# Nanobody variants against bacterial 7,8-dihydroneopterin aldolase

Target aldolase: MGVIRIHNMSFFGYHGVSQAEKEIGKRYTVDIELAYDTRKASVSDDLRDTINYEDVYRAVGELVTRNTFHLTETLAERIAQAVFETFEPVGLRVKVRKNNPPFPGNLDYIEIETTRGEI

Starting nanobody: QVQLQESGGGLVQAGGSLRLSCAASGRDSNLIIMGWFRQAPGKEREFVTAIFSNGGRTNYADSVKGRFTISRDNAKNTAYLQMNSLKPEDTAVYYCAGQFVGSGLSEDEAEYWGQGTQVTVSS

Structure prediction before any mutation:
């Protein structure tokens, strides 16, 4: 069993509950790990037997950029559900980071992690 | 901004074959899921087949299994539907459709649609 890790996929999105977040938007960064059987791909040396990371990138980008959710948890769960259904990995881990959350605190980002399957 | 262009329809006798093509063009035209629906006169549009970009994963409606084969050429952003052993009940307008995510191609989730191509199977 092997893992593909895709780090820091960056997209601009309009998620949140405040009017400013919905109108101005902000940068979200996404990490994804997909567990799958690497042995079939390593024997065949065929892209059809592996998970195409460019496709994963596009799917995540569509979900972040074309939806508007109130909660970062909702975004993370929707990414996990869609990626798991589309690519059928054995296991999946999704991390979504919302930078500069809208409150008077000193932190860089809030990160939501969710998983599917065996990872 | 993806456009789907269908081709390959026509008139064919029962038992014959046709090959449909669906070429995707435009920005970000590498659709993850592509396939066909069809609509016979007086009937609702129905799912025919779908193919995913990764691994060659395919789905077929029961009515076409064993007779139809879907394939794709990702370098050309084109899907192909080989229709063999055609029957008069296969007569319909065939619509290419595509989407980025999901467990299969669904009418409710398909983001892009072709204009349709007529397939007529005479007895």
């Amino acid at each position: 069993m092997g893992v593909i890790r895709i780090h820091n996929m960056s997209f601009f999105g309009y998620h949140g509950v405040s009017q400013a977040e919905k109108e101005i938007g902000k940068r979200y960064t996404v990490d994804i790990e997909l567990a799958y059987d690497t042995r079939k791909a390593s024997v065949s040396d065929d892209l059809r037997d592996t998970i195409n990371y460019e496709d994963v990138y596009r799917a995540v980008g569509e979900l972040v950029t074309r939806n508007t959710f109130h909660l970062t948890e909702t975004l993370a769960e929707r990414i996990a559900q869609a990626v798991f259904e589309t690519f059928e990995p054995v296991g999946l881990r999704v991390k979504v980071r919302k930078n500069n959350p809208p409150f008077p605190g000193n932190l860089d980002y809030i990160e939501i992690e969710t998983t599917r399957g065996e990872i | 901004q993806v456009q789907l262009q269908e081709s390959g329809g026509g008139l064919v006798q029962a038992g014959g074959s046709l090959r449909l093509s669906c070429a995707a063009s435009g920005r970000d035209s590498n659709l993850i899921i592509m396939g066909w629906f069809r609509q016979a006169p007086g009937k609702e549009r129905e799912f025919v087949t779908a193919i995913f970009s990764n691994g060659g994963r395919t789905n077929y409606a029961d009515s076409v299994k064993g007779r139809f084969t879907i394939s794709r050429d990702n370098a050309k952003n084109t899907a192909y539907l080989q229709m063999n052993s055609l029957k008069p009940e296969d007569t319909a307008v065939y619509y290419c459709a595509g989407q980025f995510v999901g467990s299969g191609l669904s009418e409710d989730e398909a983001e892009y649609w072709g204009q349709g191509t007529q397939v007529t199977v005479s007895s």

The site is mostly helical, spanning target D55 to R66 and A82 to F87, with loop residues N52, N67 and E88 alongside. Numbering is sequential along each chain, without an antibody scheme. All structures and outcomes here are computed, and none is a laboratory measurement. Changes are always to the binder, and the parent is the best design so far.

## CDR3 and the helical face

F100Y changes a ring that rests on target E62. The predicted takeaway is that binding holds steady. Tyrosine keeps that contact and also reaches target R58, to no evident benefit, so the starting design remains the parent.

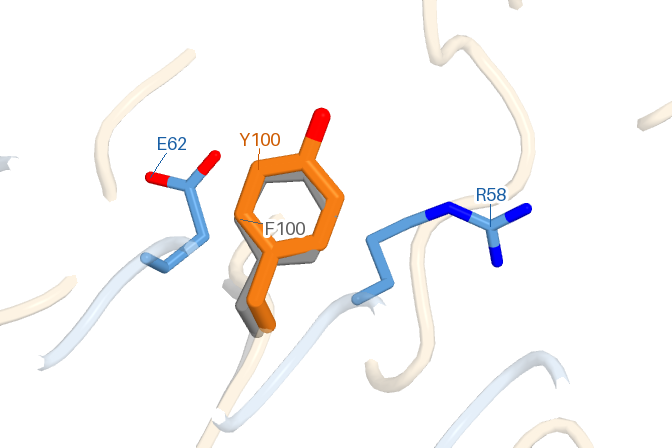
F100Y with target R58 and E62, showing the old side chain in gray, the new in orange and the target's residues in blue. The close-ups each come from a single predicted structure, whose polar contacts are dashed; the text follows the consensus of the predictions, so the two can differ.

S103T changes a serine that only grazes target E85. Predicted binding is far worse than the parent's, and the model cannot place the binder reliably. So marginal a contact does not explain the loss.

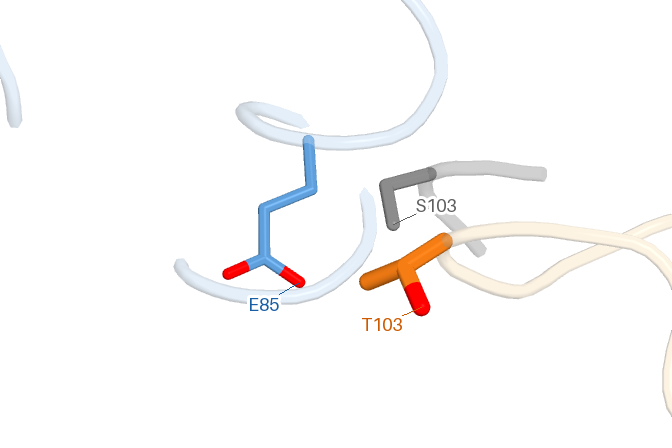
S103T with target E85.

F100Y returns with V101Y, where the valine lies against target A59 and A82. According to the prediction, the pair makes the binder better at holding the target. Y100 again spans R58 and E62, Y101 extends to target L63, and binder D28 gains a salt bridge with R58. Since F100Y alone was neutral, the likely source is Y101 covering more of this nonpolar patch. This variant becomes the parent.

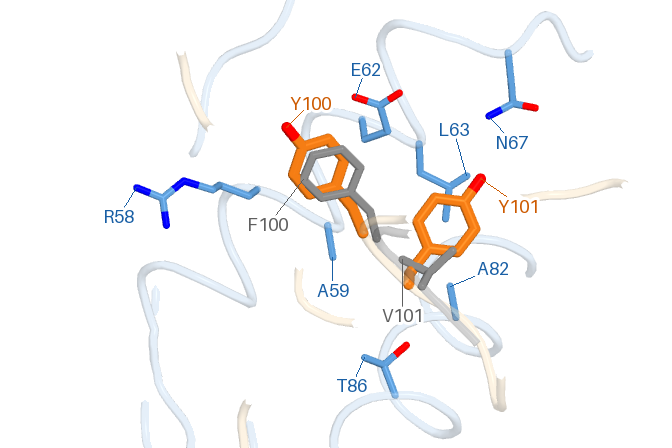
V101Y and F100Y with target R58, A59, E62, L63 and A82.

## CDR2 and CDR3 across the site

F52W enlarges a ring that brushes target T86, while Y101G removes the ring on A59, L63 and A82. The computed verdict is greatly reduced binding, with no dependable pose. Uncovering the nonpolar patch is a plausible cause, although the tryptophan may also contribute.

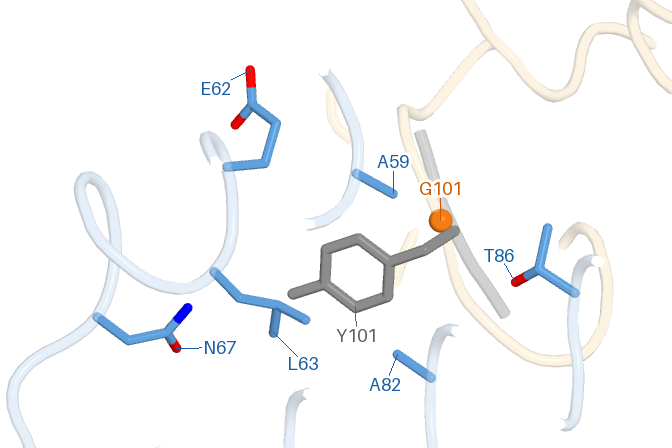
Y101G with target A59, L63 and A82.

S53Y replaces a serine hydrogen-bonded to target D55. With it, R57K replaces an arginine that bonds to the target's E85 backbone and lies along E88 in a salt bridge. My guess from the prediction is that the pair sharply weakens binding. No convincing complex emerges. Tyrosine may fit poorly beside D55, and lysine offers less hydrogen bonding than arginine, but their effects cannot be separated.

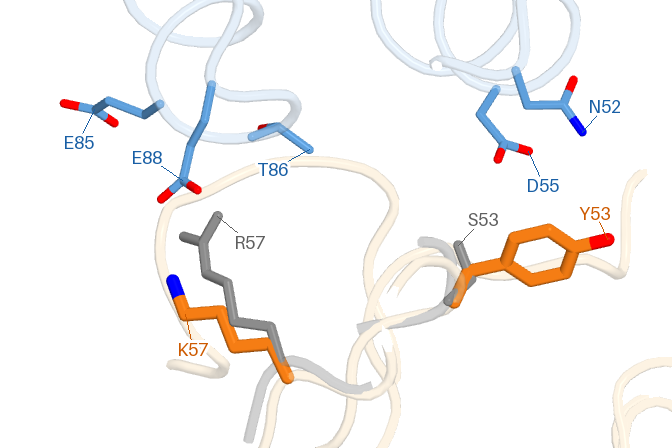
R57K and S53Y with target D55, E85, T86 and E88.

G102E adds a side chain where the binder's backbone hydrogen-bonds to target T86. Under this change, predicted affinity falls steeply and the pose becomes uncertain. Glycine probably allows a close approach that leaves no room for glutamate, whose charge also suits the nearby target E85 and E88 poorly.

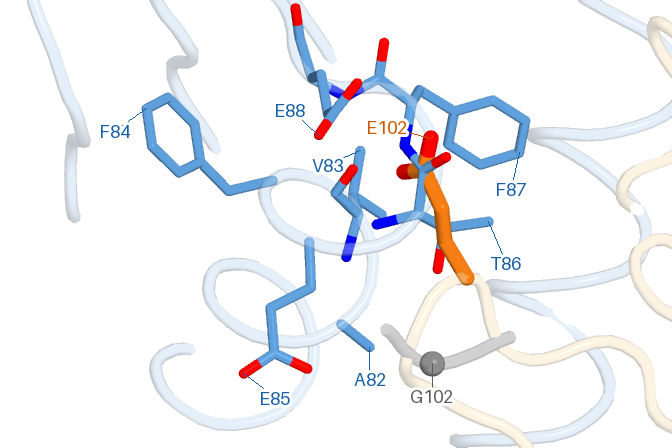
G102E laid onto the parent's pose, with target A82 through E88.

R57K, again at the arginine facing E85 and E88, comes with Y100M, at the ring on R58 and E62. The takeaway is that modelled binding deteriorates. K57 keeps the salt bridge but loses the backbone bond and packing, while M100 retains the ring's partners. Binder D28, Y101 and S103 lose contact with R58, A59 and E85 respectively, though binder I32 reaches A59 and Y112 bonds to E62. The lost arginine contacts may matter, but neither change is isolated.

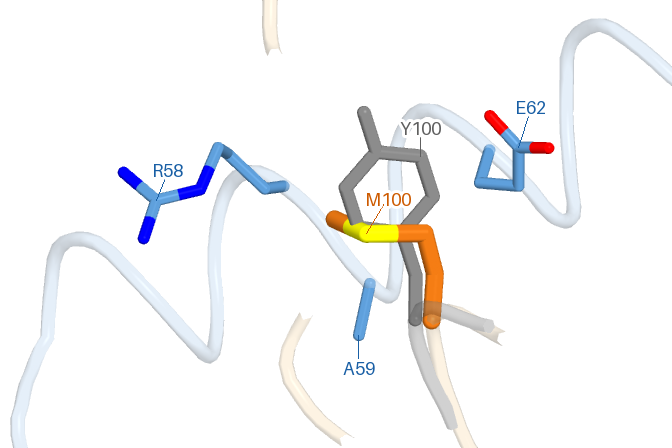
Y100M with target R58, A59 and E62.

## CDR1 and the neighboring loops

N30P, S53G and Y100K change, in turn, an asparagine against target R58, the serine bonded to D55, and the ring on R58 and E62. Expected binding is far below the parent's, with no settled placement. Proline restricts the backbone, glycine drops a hydrogen bond, and lysine puts positive charge near R58. Any of these could be responsible.

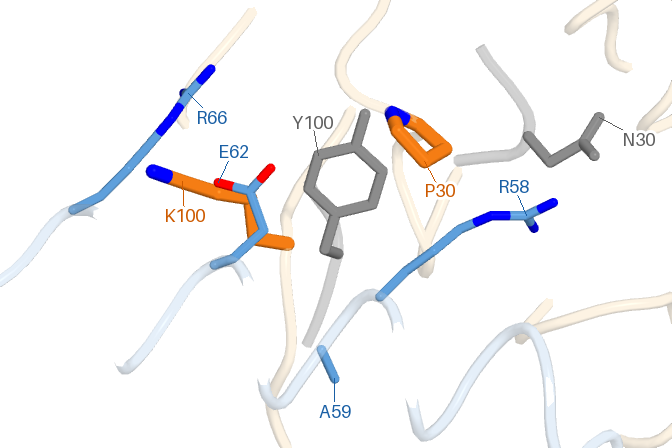
Y100K and N30P with target R58, A59, E62 and R66.

L105K changes a CDR3 leucine with no lasting target contact. According to the prediction, it improves the binder's hold. The lysine makes no lasting contact either, the D28 salt bridge disappears, and binder E109 comes near the like-charged target E85. These contacts do not explain the gain, though added positive charge might suit this largely acidic site. This variant becomes the parent.

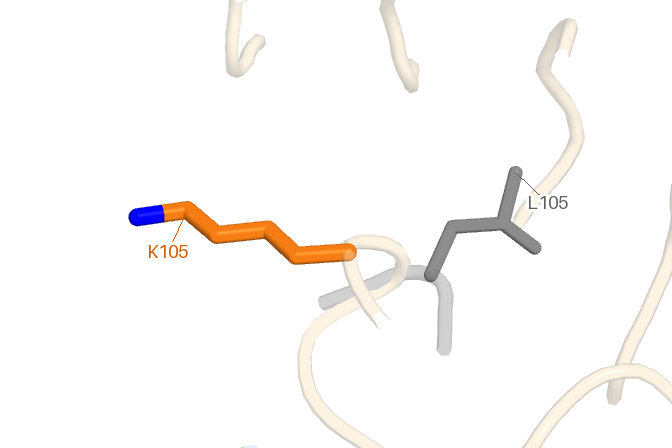
L105K with the old binder laid onto the new pose and no target residue close enough to draw.

I32F enlarges a residue resting on target D55 and A59, while G102S changes the glycine bonded to T86. The predicted verdict is much reduced binding, with no trustworthy pose. As with G102E, a side chain at 102 may obstruct the backbone's approach, but the phenylalanine could also crowd the interface.

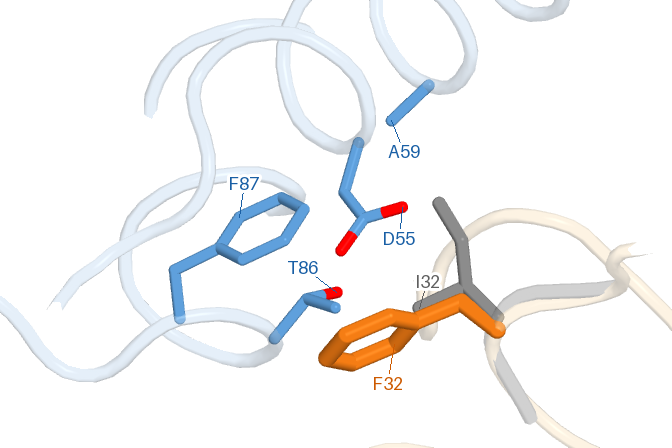
I32F with target D55, A59, T86 and F87.

## Around the target's acidic residues

S53R changes the serine bonded to target D55, and S106D changes a serine with no persistent target contact. My reading of the prediction is that binding is about unchanged. R53 forms a salt bridge with D55, D106 stays clear, and binder D28 pairs with R58 again. The new salt bridges bring no net gain, perhaps because pairing charges costs them water. The parent stays.

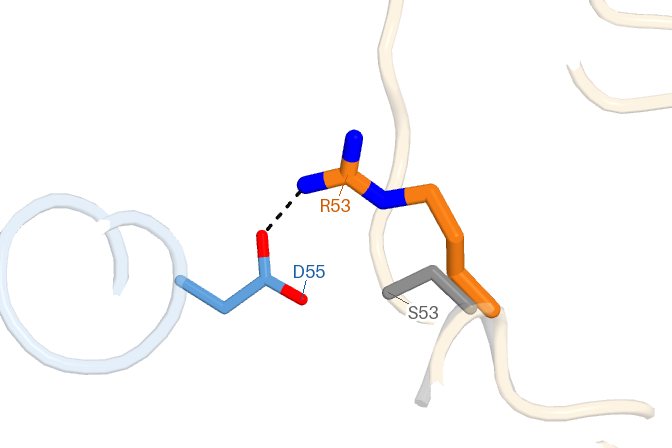
S53R with target D55.

S103T is tried on the current parent, whose serine sits against target E85. Predicted affinity does not appreciably move. Threonine keeps the same contact, and the parent stays. The earlier loss with this change evidently depends on the surrounding design, which may now hold the loop more securely.

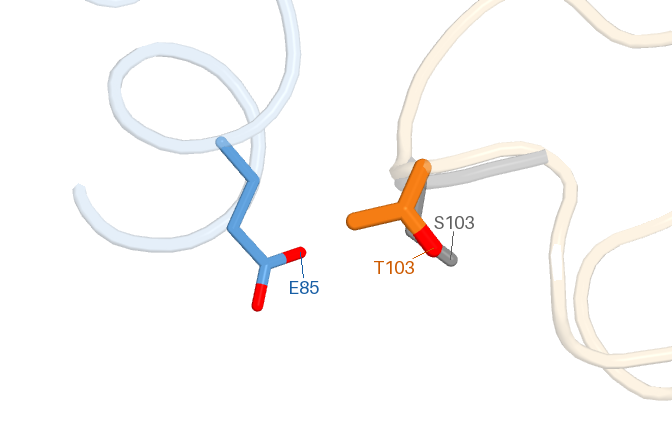
S103T in the current parent, with target E85.

Y100D replaces the ring on target R58 and E62, and S103N replaces the serine against E85. The computed takeaway is that binding deteriorates severely, leaving the pose unresolved. Aspartate gives up packing surface and may repel E62, although the asparagine cannot be ruled out.

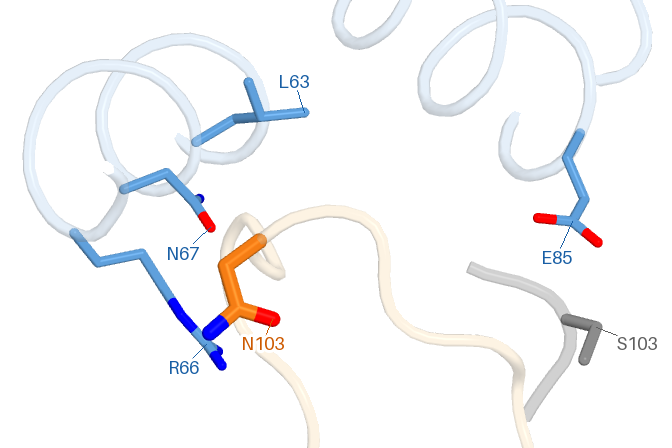
S103N laid onto the parent's pose, with target L63, R66, N67 and E85.

S53R and S103T, at the serines facing D55 and E85, now come with E111K. Binder E111 lies against target R66 in a salt bridge, but is also close to the like-charged E62. Predicted binding is better than the parent's. K111 packs against both and forms a salt bridge with E62. R53 pairs with D55, T103 stays on E85, and binder D28 regains R58. Turning repulsion into attraction at E62 is a plausible reason, since the other changes appeared in neutral variants, but E111K is never tested alone. All three carry forward in the new parent.

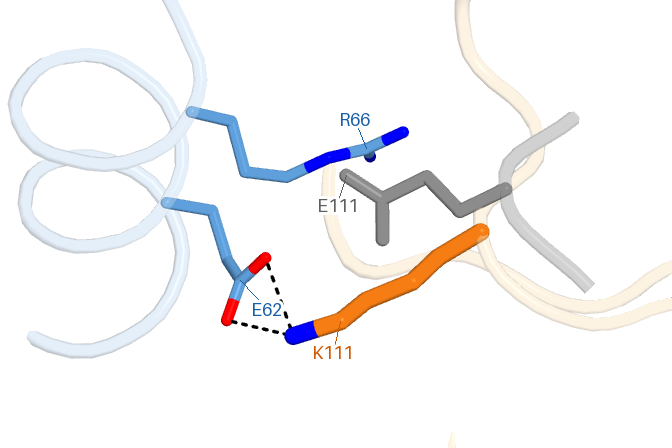
E111K with target E62 and R66.

N54L changes a CDR2 asparagine that skims target N52 and D55. According to the prediction, the binder is no better or worse at holding the target. Leucine also grazes target R48, but probably buries too little at this polar edge to matter. The parent stays.

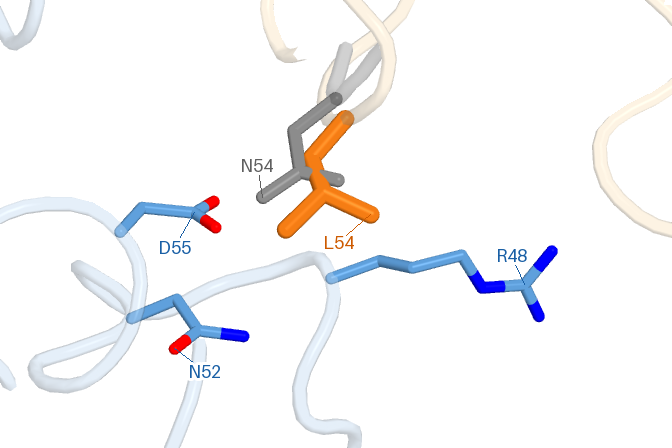
N54L with target R48, N52 and D55.

Y101K replaces the ring on target A59, E62, L63 and A82, while T103D replaces the threonine against E85. The modelled verdict is greatly reduced binding, and no reliable pose remains. Lysine likely suits the nonpolar patch poorly, and aspartate may repel E85. Either could drive the loss.

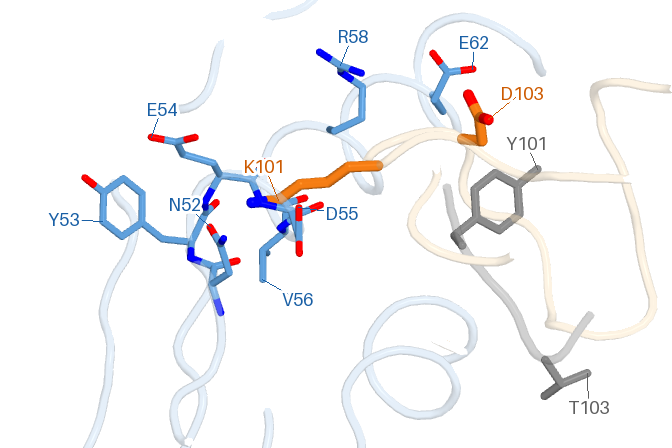
Y101K and T103D laid onto the parent's pose, with target N52, D55, R58 and E62.

## What the target wants

The best design carries S53R, F100Y, V101Y, S103T, L105K and E111K. It has a confidently modelled interface and is predicted to bind far better than the start.

Final nanobody: QVQLQESGGGLVQAGGSLRLSCAASGRDSNLIIMGWFRQAPGKEREFVTAIFRNGGRTNYADSVKGRFTISRDNAKNTAYLQMNSLKPEDTAVYYCAGQYYGTGKSEDEAKYWGQGTQVTVSS

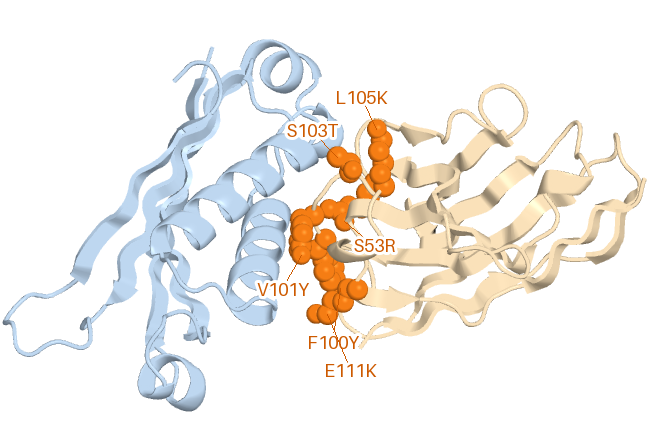
The final complex, with the target pale blue, the binder pale orange and side chains that differ from the start as orange spheres.

The predictions favor a CDR3 core with an aromatic ring at 100 over target R58 and E62, tyrosine at 101 over A59, L63 and A82, and glycine at 102 for the backbone bond to T86. Position 103 takes serine or, depending on context, threonine against E85.

Around this core, they favor positive side chains facing the target's acids: R57 at E88 and the E85–T86 backbone, K111 at E62, and R53 at D55, where serine also appears adequate. K105 helps without a direct contact. Binder D28 pairs with R58, while I32 and F52 rest on D55 and T86.

The clearest thing to avoid is glutamate at 102, and probably any side chain there. On the weaker evidence of combined changes, the predictions also disfavor losing the rings at 100 and 101, replacing R57 with lysine, enlarging 32 or 52, and placing aspartate at 100 or 103.